The nanobody in this series lies across a mostly helical face of its target, a patch where greasy side chains sit among a few basic ones. The target is ribosomal protein L7Ae from Lachnospiraceae, and the sequence shown may be one domain of it. Every structure and every verdict on binding here was computed; nothing was measured.

Target sequence: MQNRTISMIGIAAKAGKVVSGEFSTEKAIKEFKAYLVIVAKDASDNTKKKFKNSTDFYKVKYVELFDKDELGRCIGKEFRASIAVTDENLANAILKTID

Starting nanobody: QVQLVESGGGLVQAGGSLRLSCTASGRTSSINAMAWFRQAPGKEREFLATVINDTPEAYYMDSVKGRFTISRDKGKNTVYLQMDSLKPEDTAVYYCTAVGSGPVIQFYWGQGTQVTVSS

Computed backbone of the complex, before any changes:
């Protein structure tokens, strides 16, 4: 379950369909390129509020999953508080692994 | 360590079909997903399709949906890519990948197999 989710996010990253970091995630949302936003459970309350509001306004799916260390490692990076998945098929595939 | 060996590439006429195979060996019990990518000359590597262990579902990019089919033989640790209605723009090196479980995500890559589609 968690391994399948990690693997699917990693595939999306290798496919070039993930952006990460607060600025890039918000930009992808506002440009209508994001189909799924994942925010780390240990992200700050301000970060969570920001992305809850943005994804609600732009009608993008929002989930909180993993800690920052795990989320960064899924995409081959250091700590990451947020990512956006920029392909609809891969976003749906990731969501199916979450249940 | 996981090793991946692709086969089945070659030269084919437009409109034709090929079936690629990829067999995993080594610590294959740690593999969570297998996928196909391709890279045409001068272009970035492109994801095509994947299957995830323990689910019958396959996922496809729009560029190949309806023409390519990914499938898996769990008993042989083998994944296949059936490619139908081939076009010259499908010419590329096709790579098999495997995603391993563990505290750090691991990606394993095959050496690739050339597919050339003539017009």
């Amino acid at each position: 379950m968690q391994n399948r989710t990690i693997s699917m996010i990693g595939i999306a990253a290798k496919a070039g369909k993930v952006v990460s970091g607060e600025f890039s995630t918000e930009k992808a949302i506002k440009e209508f390129k994001a189909y799924l936003v994942i925010v780390a459970k240990d992200a700050s309350d301000n970060t969570k509020k920001k992305f809850k509001n943005s994804t609600d306004f732009y009608k993008v799916k929002y989930v909180e999953l993993f800690d920052k260390d795990e989320l960064g490692r899924c995409i081959g990076k250091e700590f990451r508080a947020s990512i956006a998945v920029t392909d609809e098929n891969l976003a749906n595939a990731i969501l199916k692994t979450i249940d | 360590q996981v090793q991946l060996v692709e086969s089945g590439g070659g030269l084919v006429q437009a409109g034709g079909s090929l079936r690629l195979s990829c067999t995993a060996s080594g610590r294959t019990s740690s593999i969570n997903a297998m996928a196909w990518f391709r890279q045409a000359p001068g272009k970035e590597r492109e994801f095509l399709a994947t299957v995830i262990n323990d689910t019958p579902e396959a996922y496809y990019m729009d560029s190949v949906k309806g023409r390519f089919t990914i499938s898996r033989d769990k008993g042989k640790n083998t994944v296949y890519l059936q490619m139908d209605s081939l076009k010259p723009e499908d010419t590329a090196v096709y790579y098999c990948t495997a995603v391993g479980s563990g505290p750090v995500i691991q990606f394993y890559w095959g050496q690739g197999t050339q597919v050339t589609v003539s017009s």

Residues are numbered sequentially along each chain, so the nanobody numbers are not from an antibody scheme. On the target, Met8, Ile11, Ala15, Leu90 and Ala93 supply much of the greasy surface, Arg4, Lys14 and Arg73 add positive charge, and Asn3, Ser7 and Asn89 offer polar groups. In the starting model, the binder's Phe37 and Phe47 lie against the Ile11, Ala15 and Leu90 region. CDR2 reaches Arg4, Met8 and Ala93, while CDR3 runs from Ser7 and Ile11 toward Cys74 and Arg73. This starting nanobody is the first "current lead"; each mutant below is compared with the lead of its moment.

## Trial 1: positions 54, 59 and 105

The first mutant combined Asp54→Gly + Tyr59→Ser + Ile105→Thr. Asp54 had no steady contact, Tyr59 lay on the target's Ala93, and Ile105 packed against Ile6 and Cys74. When the three were modeled together, the complex was predicted to be essentially unaffected, so the lead stayed. Ser59 and Thr105 made only light contact. New polar links appeared elsewhere, including a Glu57 salt bridge to Lys96, and may have offset the lost packing.

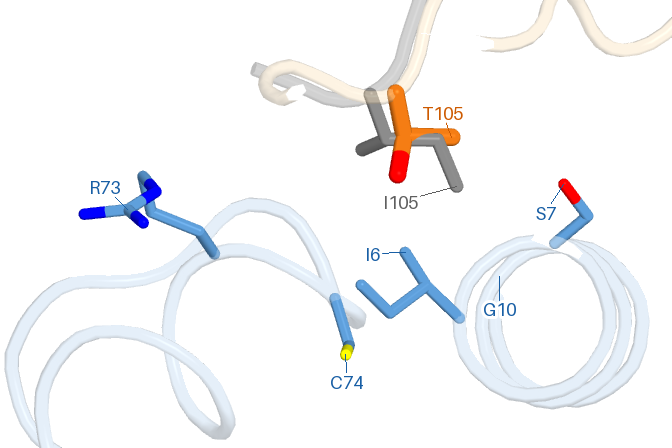
Ile105→Thr, with the old side chain in gray, the new one in orange and target residues, including Ile6 and Cys74, in blue. Dashes in these pictures mark polar contacts in a single prediction; the discussion ignores those that don't recur across predictions.

## Trial 2: position 99

Val99→Lys was a single replacement in CDR3, where Val99 nestled against the target's Ser7 and Ile11. Relative to the current lead, it was predicted to make a far poorer binder, and it was dropped. The model gave no dependable placement for the mutant, so new contacts can't be read from it. The likely problem is a positive charge where a small greasy side chain had met Ile11.

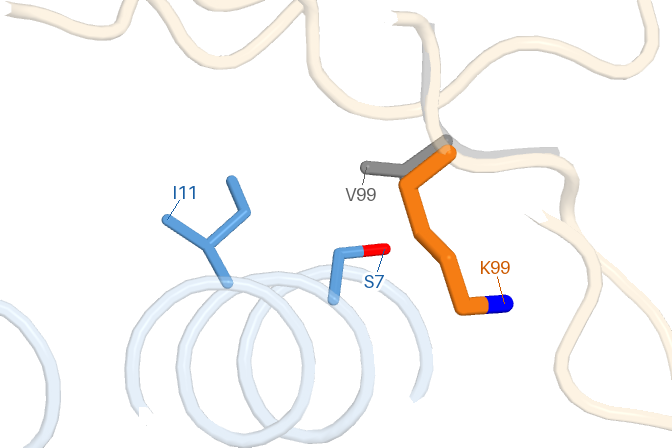
Val99→Lys laid onto the earlier design's pose, with target residues Ser7 and Ile11.

## Trial 3: positions 33 and 101

Next came Ala33→Gly + Ser101→Asn. Ala33, in CDR1, lightly touched the target's Ser7 and Ile11; Ser101, in CDR3, grazed Asn3. Given these replacements, the mutant was expected to about equal the current lead in binding, and the lead was kept. Gly33 lost its light contact and Asn101 still only grazed Asn3. With so little contact at stake in either place, a small effect is plausible.

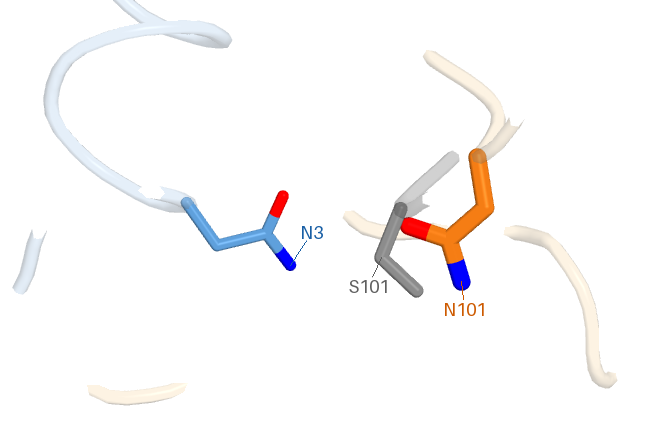
Ser101→Asn beside target residue Asn3.

## Trial 4: positions 32, 99 and 101

This mutant carried Asn32→Gly + Val99→Ile + Ser101→Asn. Asn32 brushed the target's Asn3 and Ser7, Val99 packed on Ser7 and Ile11, and Ser101 grazed Asn3. The prediction: probably a worse binder, by a plain margin, so the lead stayed. Ile99 kept both of Val99's contacts, Asn101 still grazed Asn3, and Gly32 touched only Ser7. The contacts don't clearly explain the drop, nor do they assign it to one replacement.

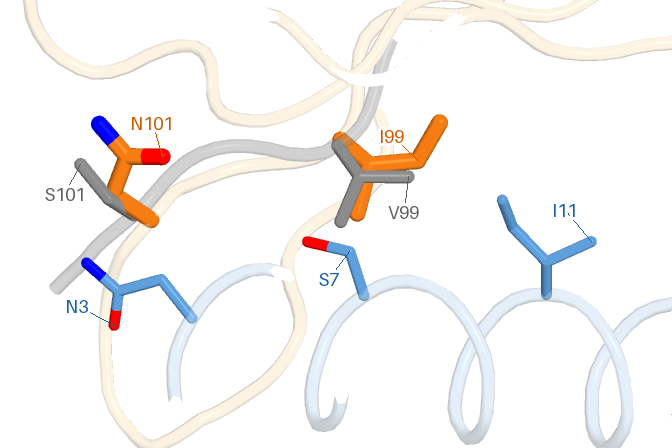
Val99→Ile and Ser101→Asn, with target residues Asn3, Ser7 and Ile11.

## Trial 5: positions 32, 50 and 107

Asn32→Tyr + Thr50→Phe + Phe107→Gln changed all three CDRs. Asn32 lightly touched Asn3 and Ser7, Thr50 packed on Met8 and Ile11, and Phe107 covered Gly10, Ile11 and Lys14. When this mutant was modeled, the complex was predicted to be strongly destabilized, and the lead was retained. No reliable placement emerged. Two larger aromatics and a polar Gln in place of Phe107 may all have contributed; the trial can't separate them.

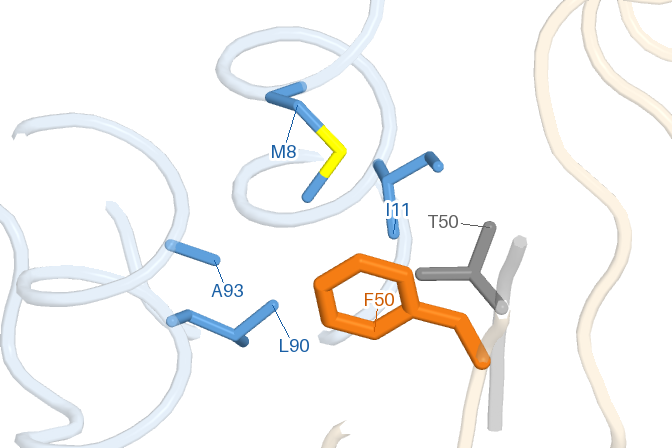
Thr50→Phe, with target residues Met8, Ile11, Leu90 and Ala93.

## Trial 6: positions 54, 59 and 105

Asp54→Met + Tyr59→Arg + Ile105→Glu returned to the positions of the first trial. Asp54 still had no steady contact, Tyr59 lay on Ala93, and Ile105 on Ile6 and Cys74. Relative to the current lead, this was predicted to be a far poorer binder and was not carried forward. The model was too uncertain to read contacts. Charged side chains facing Ala93 and Ile6 are a plausible cause, though the share of each is unknown.

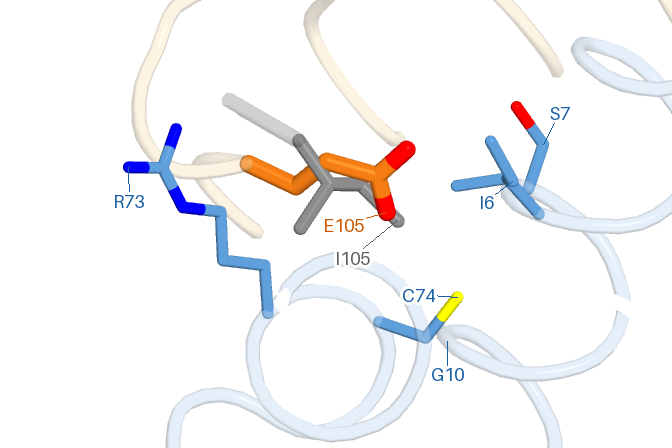
Ile105→Glu, with target residues including Ile6, Arg73 and Cys74.

## Trial 7: position 103

Pro103→Gly stood alone. Pro103 sits in CDR3, and its backbone hydrogen-bonded to the target's Arg73. Given this replacement, the mutant was expected to roughly equal the current lead in binding, so the lead did not change. Gly103 kept the same backbone hydrogen bond, which probably explains why losing the proline side chain mattered little.

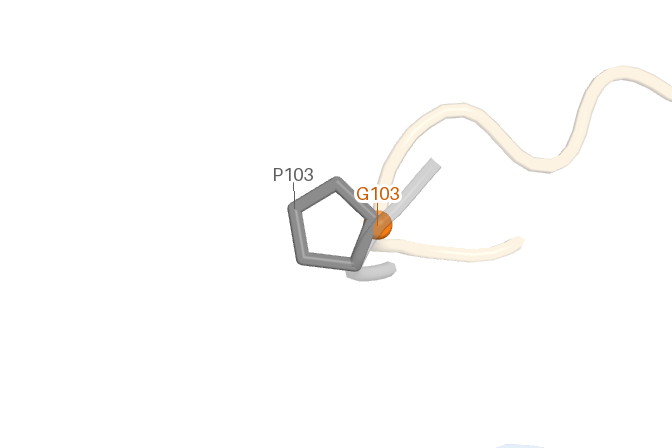
Pro103→Gly, with no target residue close enough to be drawn.

## Trial 8: positions 102, 103 and 105

Gly102→Arg + Pro103→Gly + Ile105→Leu changed a short stretch of CDR3. Gly102 had no steady contact, Pro103's backbone bonded to Arg73, and Ile105 packed on Ile6 and Cys74. The call was probably a better binder, by a plain predicted margin, so all three replacements entered the new lead. Leu105 kept both contacts, Arg102 made none, and Gly103 only grazed Arg73. Nearby, Asn32 now hydrogen-bonded to Ser7, and the Ser101 side chain to the backbone of Asn3. These new polar contacts may have helped, but credit can't be divided among the three.

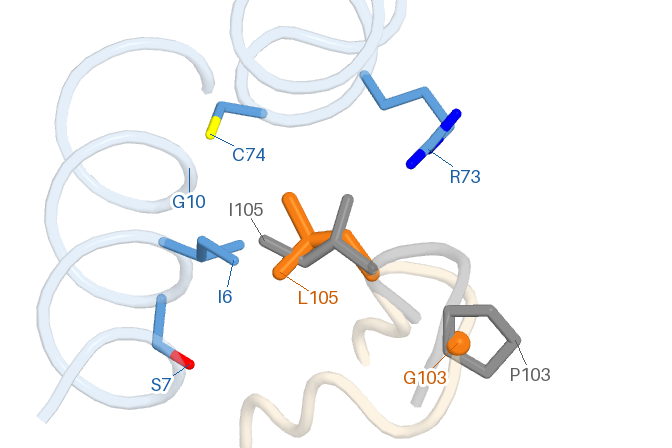
Pro103→Gly and Ile105→Leu, with target residues including Ile6, Arg73 and Cys74.

## Trial 9: positions 32, 53 and 59

On the new lead, Asn32→Phe + Asn53→Arg + Tyr59→Leu were combined. Asn32 packed on Asn3 and hydrogen-bonded to Ser7, Asn53 grazed Arg4, and Tyr59 lay on Ala93. When modeled, the complex was predicted to be destabilized, and the lead held. Phe32 kept only Asn3, while Leu59 reached both Met8 and Ala93. Arg53 still grazed Arg4, so like charges meeting there may have contributed.

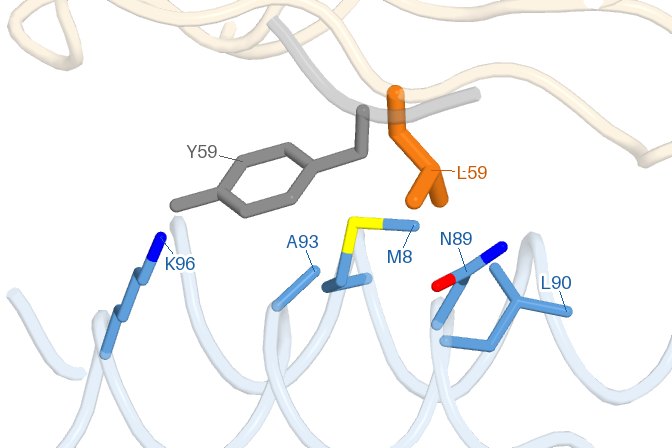
Tyr59→Leu, with target residues including Met8, Asn89 and Ala93.

## Trial 10: positions 101 and 107

Ser101→Ala + Phe107→Leu came next. Ser101 hydrogen-bonded to Asn3, including its backbone, and Phe107 packed on Gly10, Ile11 and Lys14. Relative to the current lead, the mutant was predicted to be a poorer binder, and neither replacement was kept. Ala101 only brushed Asn3 and Ile6, and Leu107 only Lys14. An alanine side chain can't hydrogen-bond and leucine lacks Phe's aromatic ring, so both losses may count.

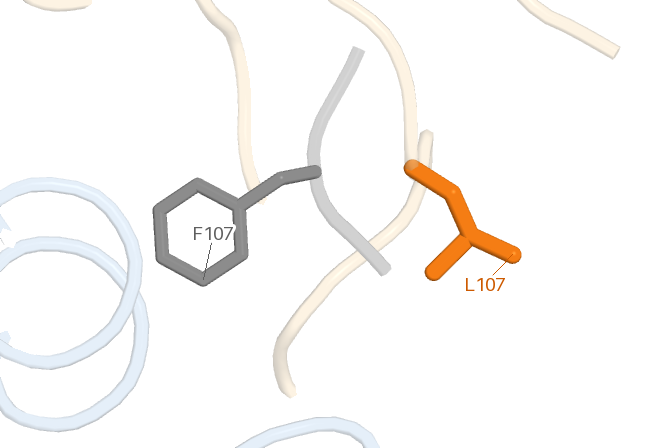
Phe107→Leu, with the old binder laid onto the new pose and no target residue close enough to be drawn.

## Trial 11: positions 59, 105 and 107

Tyr59→Asp + Leu105→Ile + Phe107→Leu altered three packing residues. Tyr59 touched Ala93, Leu105 touched Ile6 and Cys74, and Phe107 covered Gly10, Ile11 and Lys14. Given these replacements, the mutant was expected to fall far short of the current lead in binding, which therefore stayed. Its placement was too uncertain to interpret. A negative charge facing Ala93 is one plausible cost, but the other two changes can't be excluded.

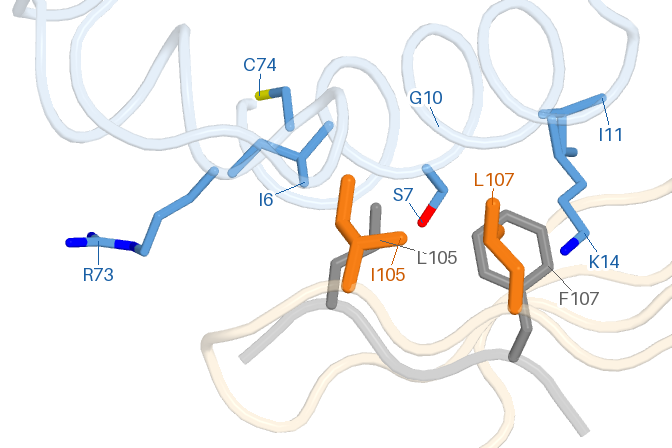
Leu105→Ile and Phe107→Leu, with target residues including Ile6, Ile11, Lys14 and Cys74.

## Trial 12: positions 50, 52 and 101

Thr50→Asn + Ile52→Asp + Ser101→Ile were tried together. Thr50 packed on Met8, Ile52 on Arg4 and Met8, and Ser101 hydrogen-bonded to Asn3. The modeled verdict was probably a worse binder, by a plain margin, and the lead remained. Asp52 formed a salt bridge with Arg4 but lost Met8. Asn50 moved to Ile11, and Ile101 packed on Asn3 and Ile6. Asp's charge suits Arg4 but not greasy Met8, which may be part of the cost.

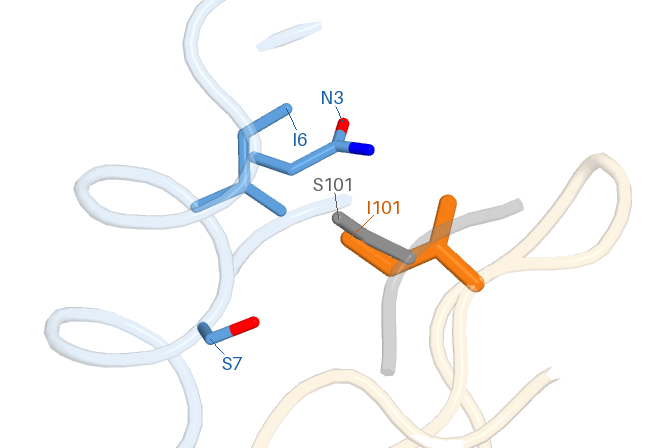
Ser101→Ile, with target residues Asn3, Ile6 and Ser7.

## Trial 13: position 59

Tyr59→Lys tested one CDR2 position by itself. Tyr59 was packed on the target's Ala93. When the replacement was modeled, the complex was predicted to be destabilized, and the lead was unchanged. Lys59 made no steady contact at all. A charged side chain is probably a poor partner for the small, greasy Ala93, and here no other replacement shares the blame.

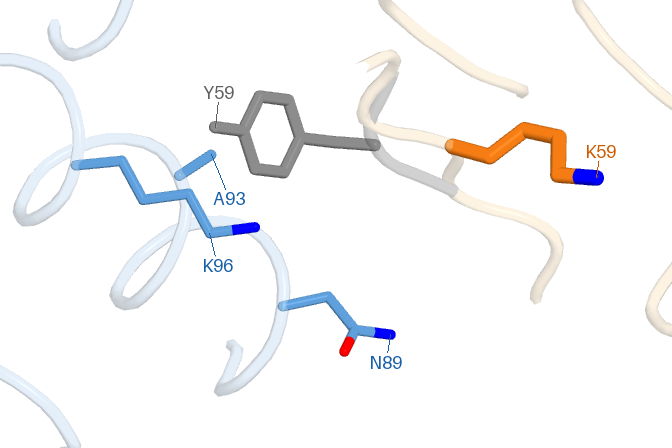
Tyr59→Lys, with target residues Asn89, Ala93 and Lys96.

## Trial 14: positions 52 and 59

Ile52→Phe + Tyr59→Ile changed two CDR2 residues. Ile52 packed on Arg4 and Met8, Tyr59 on Ala93. Relative to the current lead, the pair was predicted to make a better binder, and both replacements were carried forward. Phe52 held Arg4 and Met8, while Ile59 reached Met8 as well as Ala93. Asp54 also came to rest on Arg4. More greasy contact around Met8 is a likely reason, though the two changes were not tested apart.

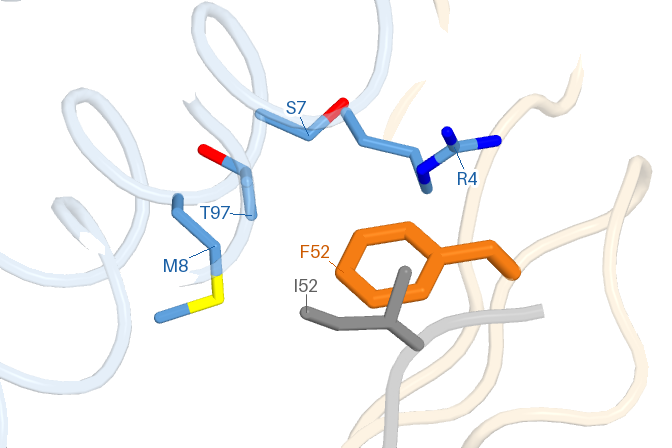
Ile52→Phe, with target residues Arg4, Ser7, Met8 and Thr97.

## Trial 15: position 101

Ser101→Trp was a single replacement on that newer lead, in which Ser101 only grazed the target's Asn3. Given this change, the mutant was expected to surpass the current lead in binding, by a plain margin, so Trp101 was kept. It packed on Ile6, Arg73 and Cys74. Leu105 and Arg73 also paired through their backbones, though some older contacts of Leu105 and Phe107 were lost. The broad aromatic surface of Trp probably accounts for much of the gain.

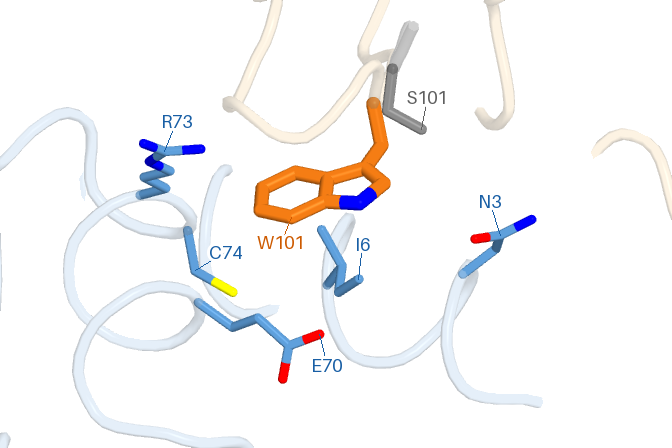
Ser101→Trp, with target residues including Ile6, Arg73 and Cys74.

## Trial 16: positions 99 and 105

Val99→Pro + Leu105→Pro put two prolines into CDR3. Val99 packed on Ser7 and Ile11; Leu105 packed on Gly10 and Cys74 and shared a backbone hydrogen bond with Arg73. This was probably a far worse binder, according to the model, and the lead stayed. Pro99 lost Ile11, and Pro105 kept only packing on Arg73. The lost greasy contacts and backbone bond likely hurt, in unknown proportions.

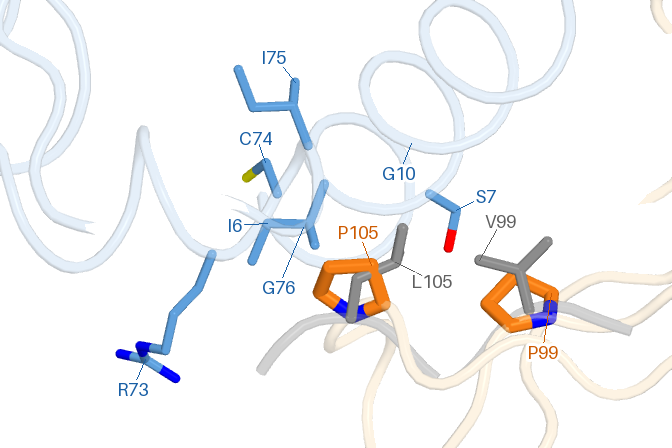
Val99→Pro and Leu105→Pro, with target residues including Ser7, Gly10, Arg73 and Cys74.

## Trial 17: positions 52, 54 and 105

Phe52→Tyr + Asp54→Gly + Leu105→Ile followed. Phe52 packed on Arg4 and Met8, Asp54 had a salt bridge with Arg4, and Leu105 held Gly10, Cys74 and Arg73's backbone. When modeled, the complex was predicted to be strongly destabilized, and nothing was carried over. Tyr52 lost Met8 and Gly54 lost Arg4, though Glu57 picked up a salt bridge there. Ile105 kept its contacts and gained others. The more polar Tyr may suit Met8 less well, but the size of the drop remains only partly explained.

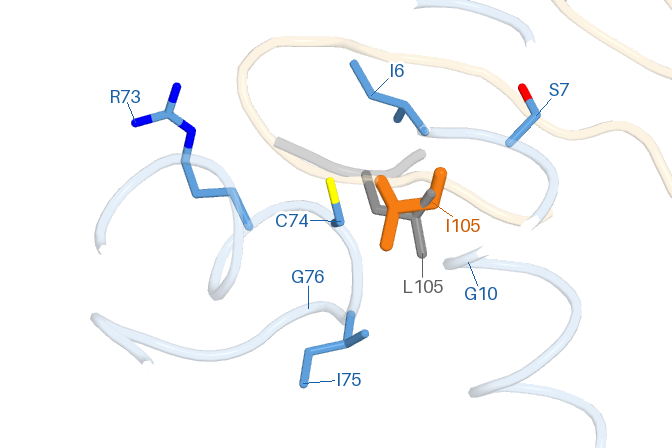
Leu105→Ile, with target residues including Ile6, Gly10, Arg73 and Cys74.

## Trial 18: positions 54 and 59

Asp54→Ser + Ile59→Val trimmed two CDR2 side chains. Asp54 packed on and salt-bridged Arg4, and Ile59 packed on Met8 and Ala93. Relative to the current lead, the mutant was predicted to be a roughly equivalent binder, so the lead stood. Ser54 only grazed Arg4, and Val59 only grazed Met8 and Ala93. Val is still greasy, which may have limited the harm, but the contacts don't explain why losing the salt bridge cost so little.

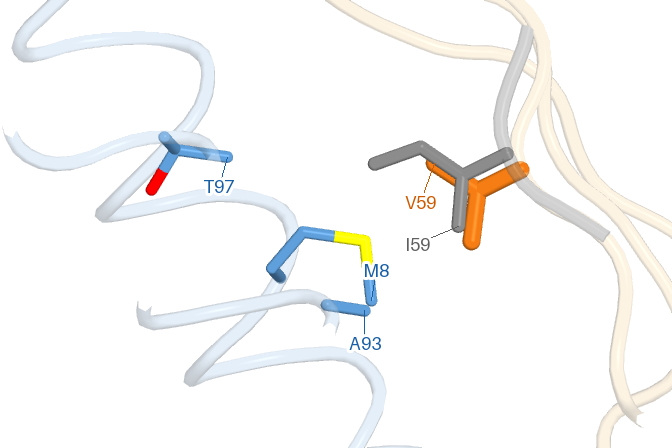
Ile59→Val, with target residues Met8, Ala93 and Thr97.

## Trial 19: positions 59 and 99

Ile59→Tyr + Val99→Pro formed the next mutant. Ile59 packed on Met8 and Ala93, Val99 on Ser7 and Ile11. Given both replacements, it was expected to fall far short of the current lead in binding, and the lead was retained. Tyr59 kept Ala93 but not Met8, and Pro99 kept Ser7 but not Ile11. Losing greasy contact at both places is a likely cause, with no way to split the effect.

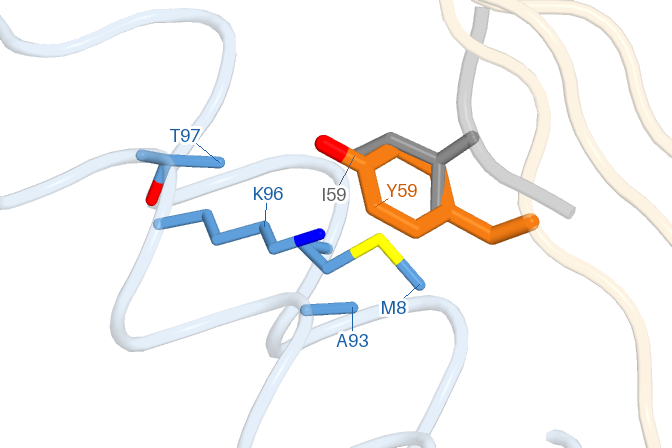
Ile59→Tyr, with target residues Met8, Ala93, Lys96 and Thr97.

## What this surface wants from a binder

The best design overall was the mutant from trial 15. It carries Ile52→Phe, Tyr59→Ile, Ser101→Trp, Gly102→Arg, Pro103→Gly and Ile105→Leu, and it is predicted to bind far better than the starting nanobody.

Final nanobody: QVQLVESGGGLVQAGGSLRLSCTASGRTSSINAMAWFRQAPGKEREFLATVFNDTPEAIYMDSVKGRFTISRDKGKNTVYLQMDSLKPEDTAVYYCTAVGWRGVLQFYWGQGTQVTVSS

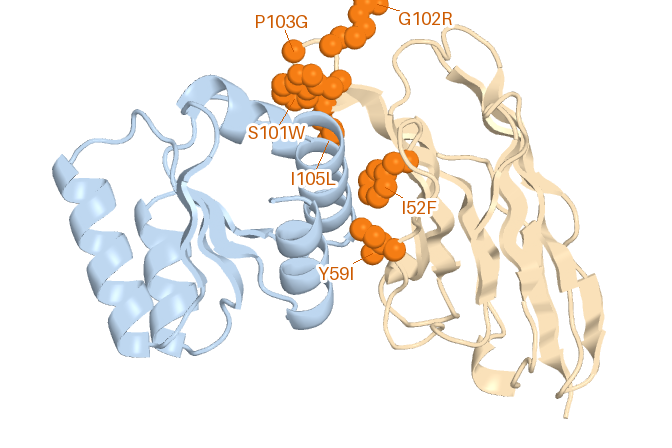
The whole final complex, with the target in pale blue, the binder in pale orange and the side chains that differ from the start as orange spheres.

The predictions favor a greasy binder surface with a few well-placed polar contacts. Position 99 wants a compact, uncharged side chain against Ser7 and Ile11. Lys there was predicted to be very harmful on its own; Pro did badly both times, but always with a partner change. Position 101 gives the clearest gain: Trp, tested alone, spreads over Ile6, Arg73 and Cys74, where Asn, Ala and Ile brought no improvement in their combinations.

In CDR2, position 52 seems to want a greasy side chain that covers Met8 while touching Arg4. Phe is in the best design, while the mutants with Asp or Tyr fared worse. Position 59 favors an uncharged, greasy residue near Met8 and Ala93. Lys was unfavorable alone, and Arg and Asp appeared only in poor combinations. Greasiness is no guarantee, since a mutant with Leu also lost ground. Asp54 can pair with Arg4, but that salt bridge looks helpful rather than essential.

At position 105, Leu belongs to the best design, and mutants with Glu or Pro did very badly, though never in isolation. Phe107 is best left aromatic over Ile11 and Lys14, since every mutant that replaced it lost ground, again alongside other changes. Gly103 is tolerated, while the value of Arg102, which had no steady contact when introduced, remains unresolved. Phe37 and Phe47 line the greasy center of the interface but were never varied, so their importance is inferred from contacts alone.

What to avoid, then, is charge facing Ile11 or Ala93, and proline at 99 or 105, with the proline warning the less certain of the two.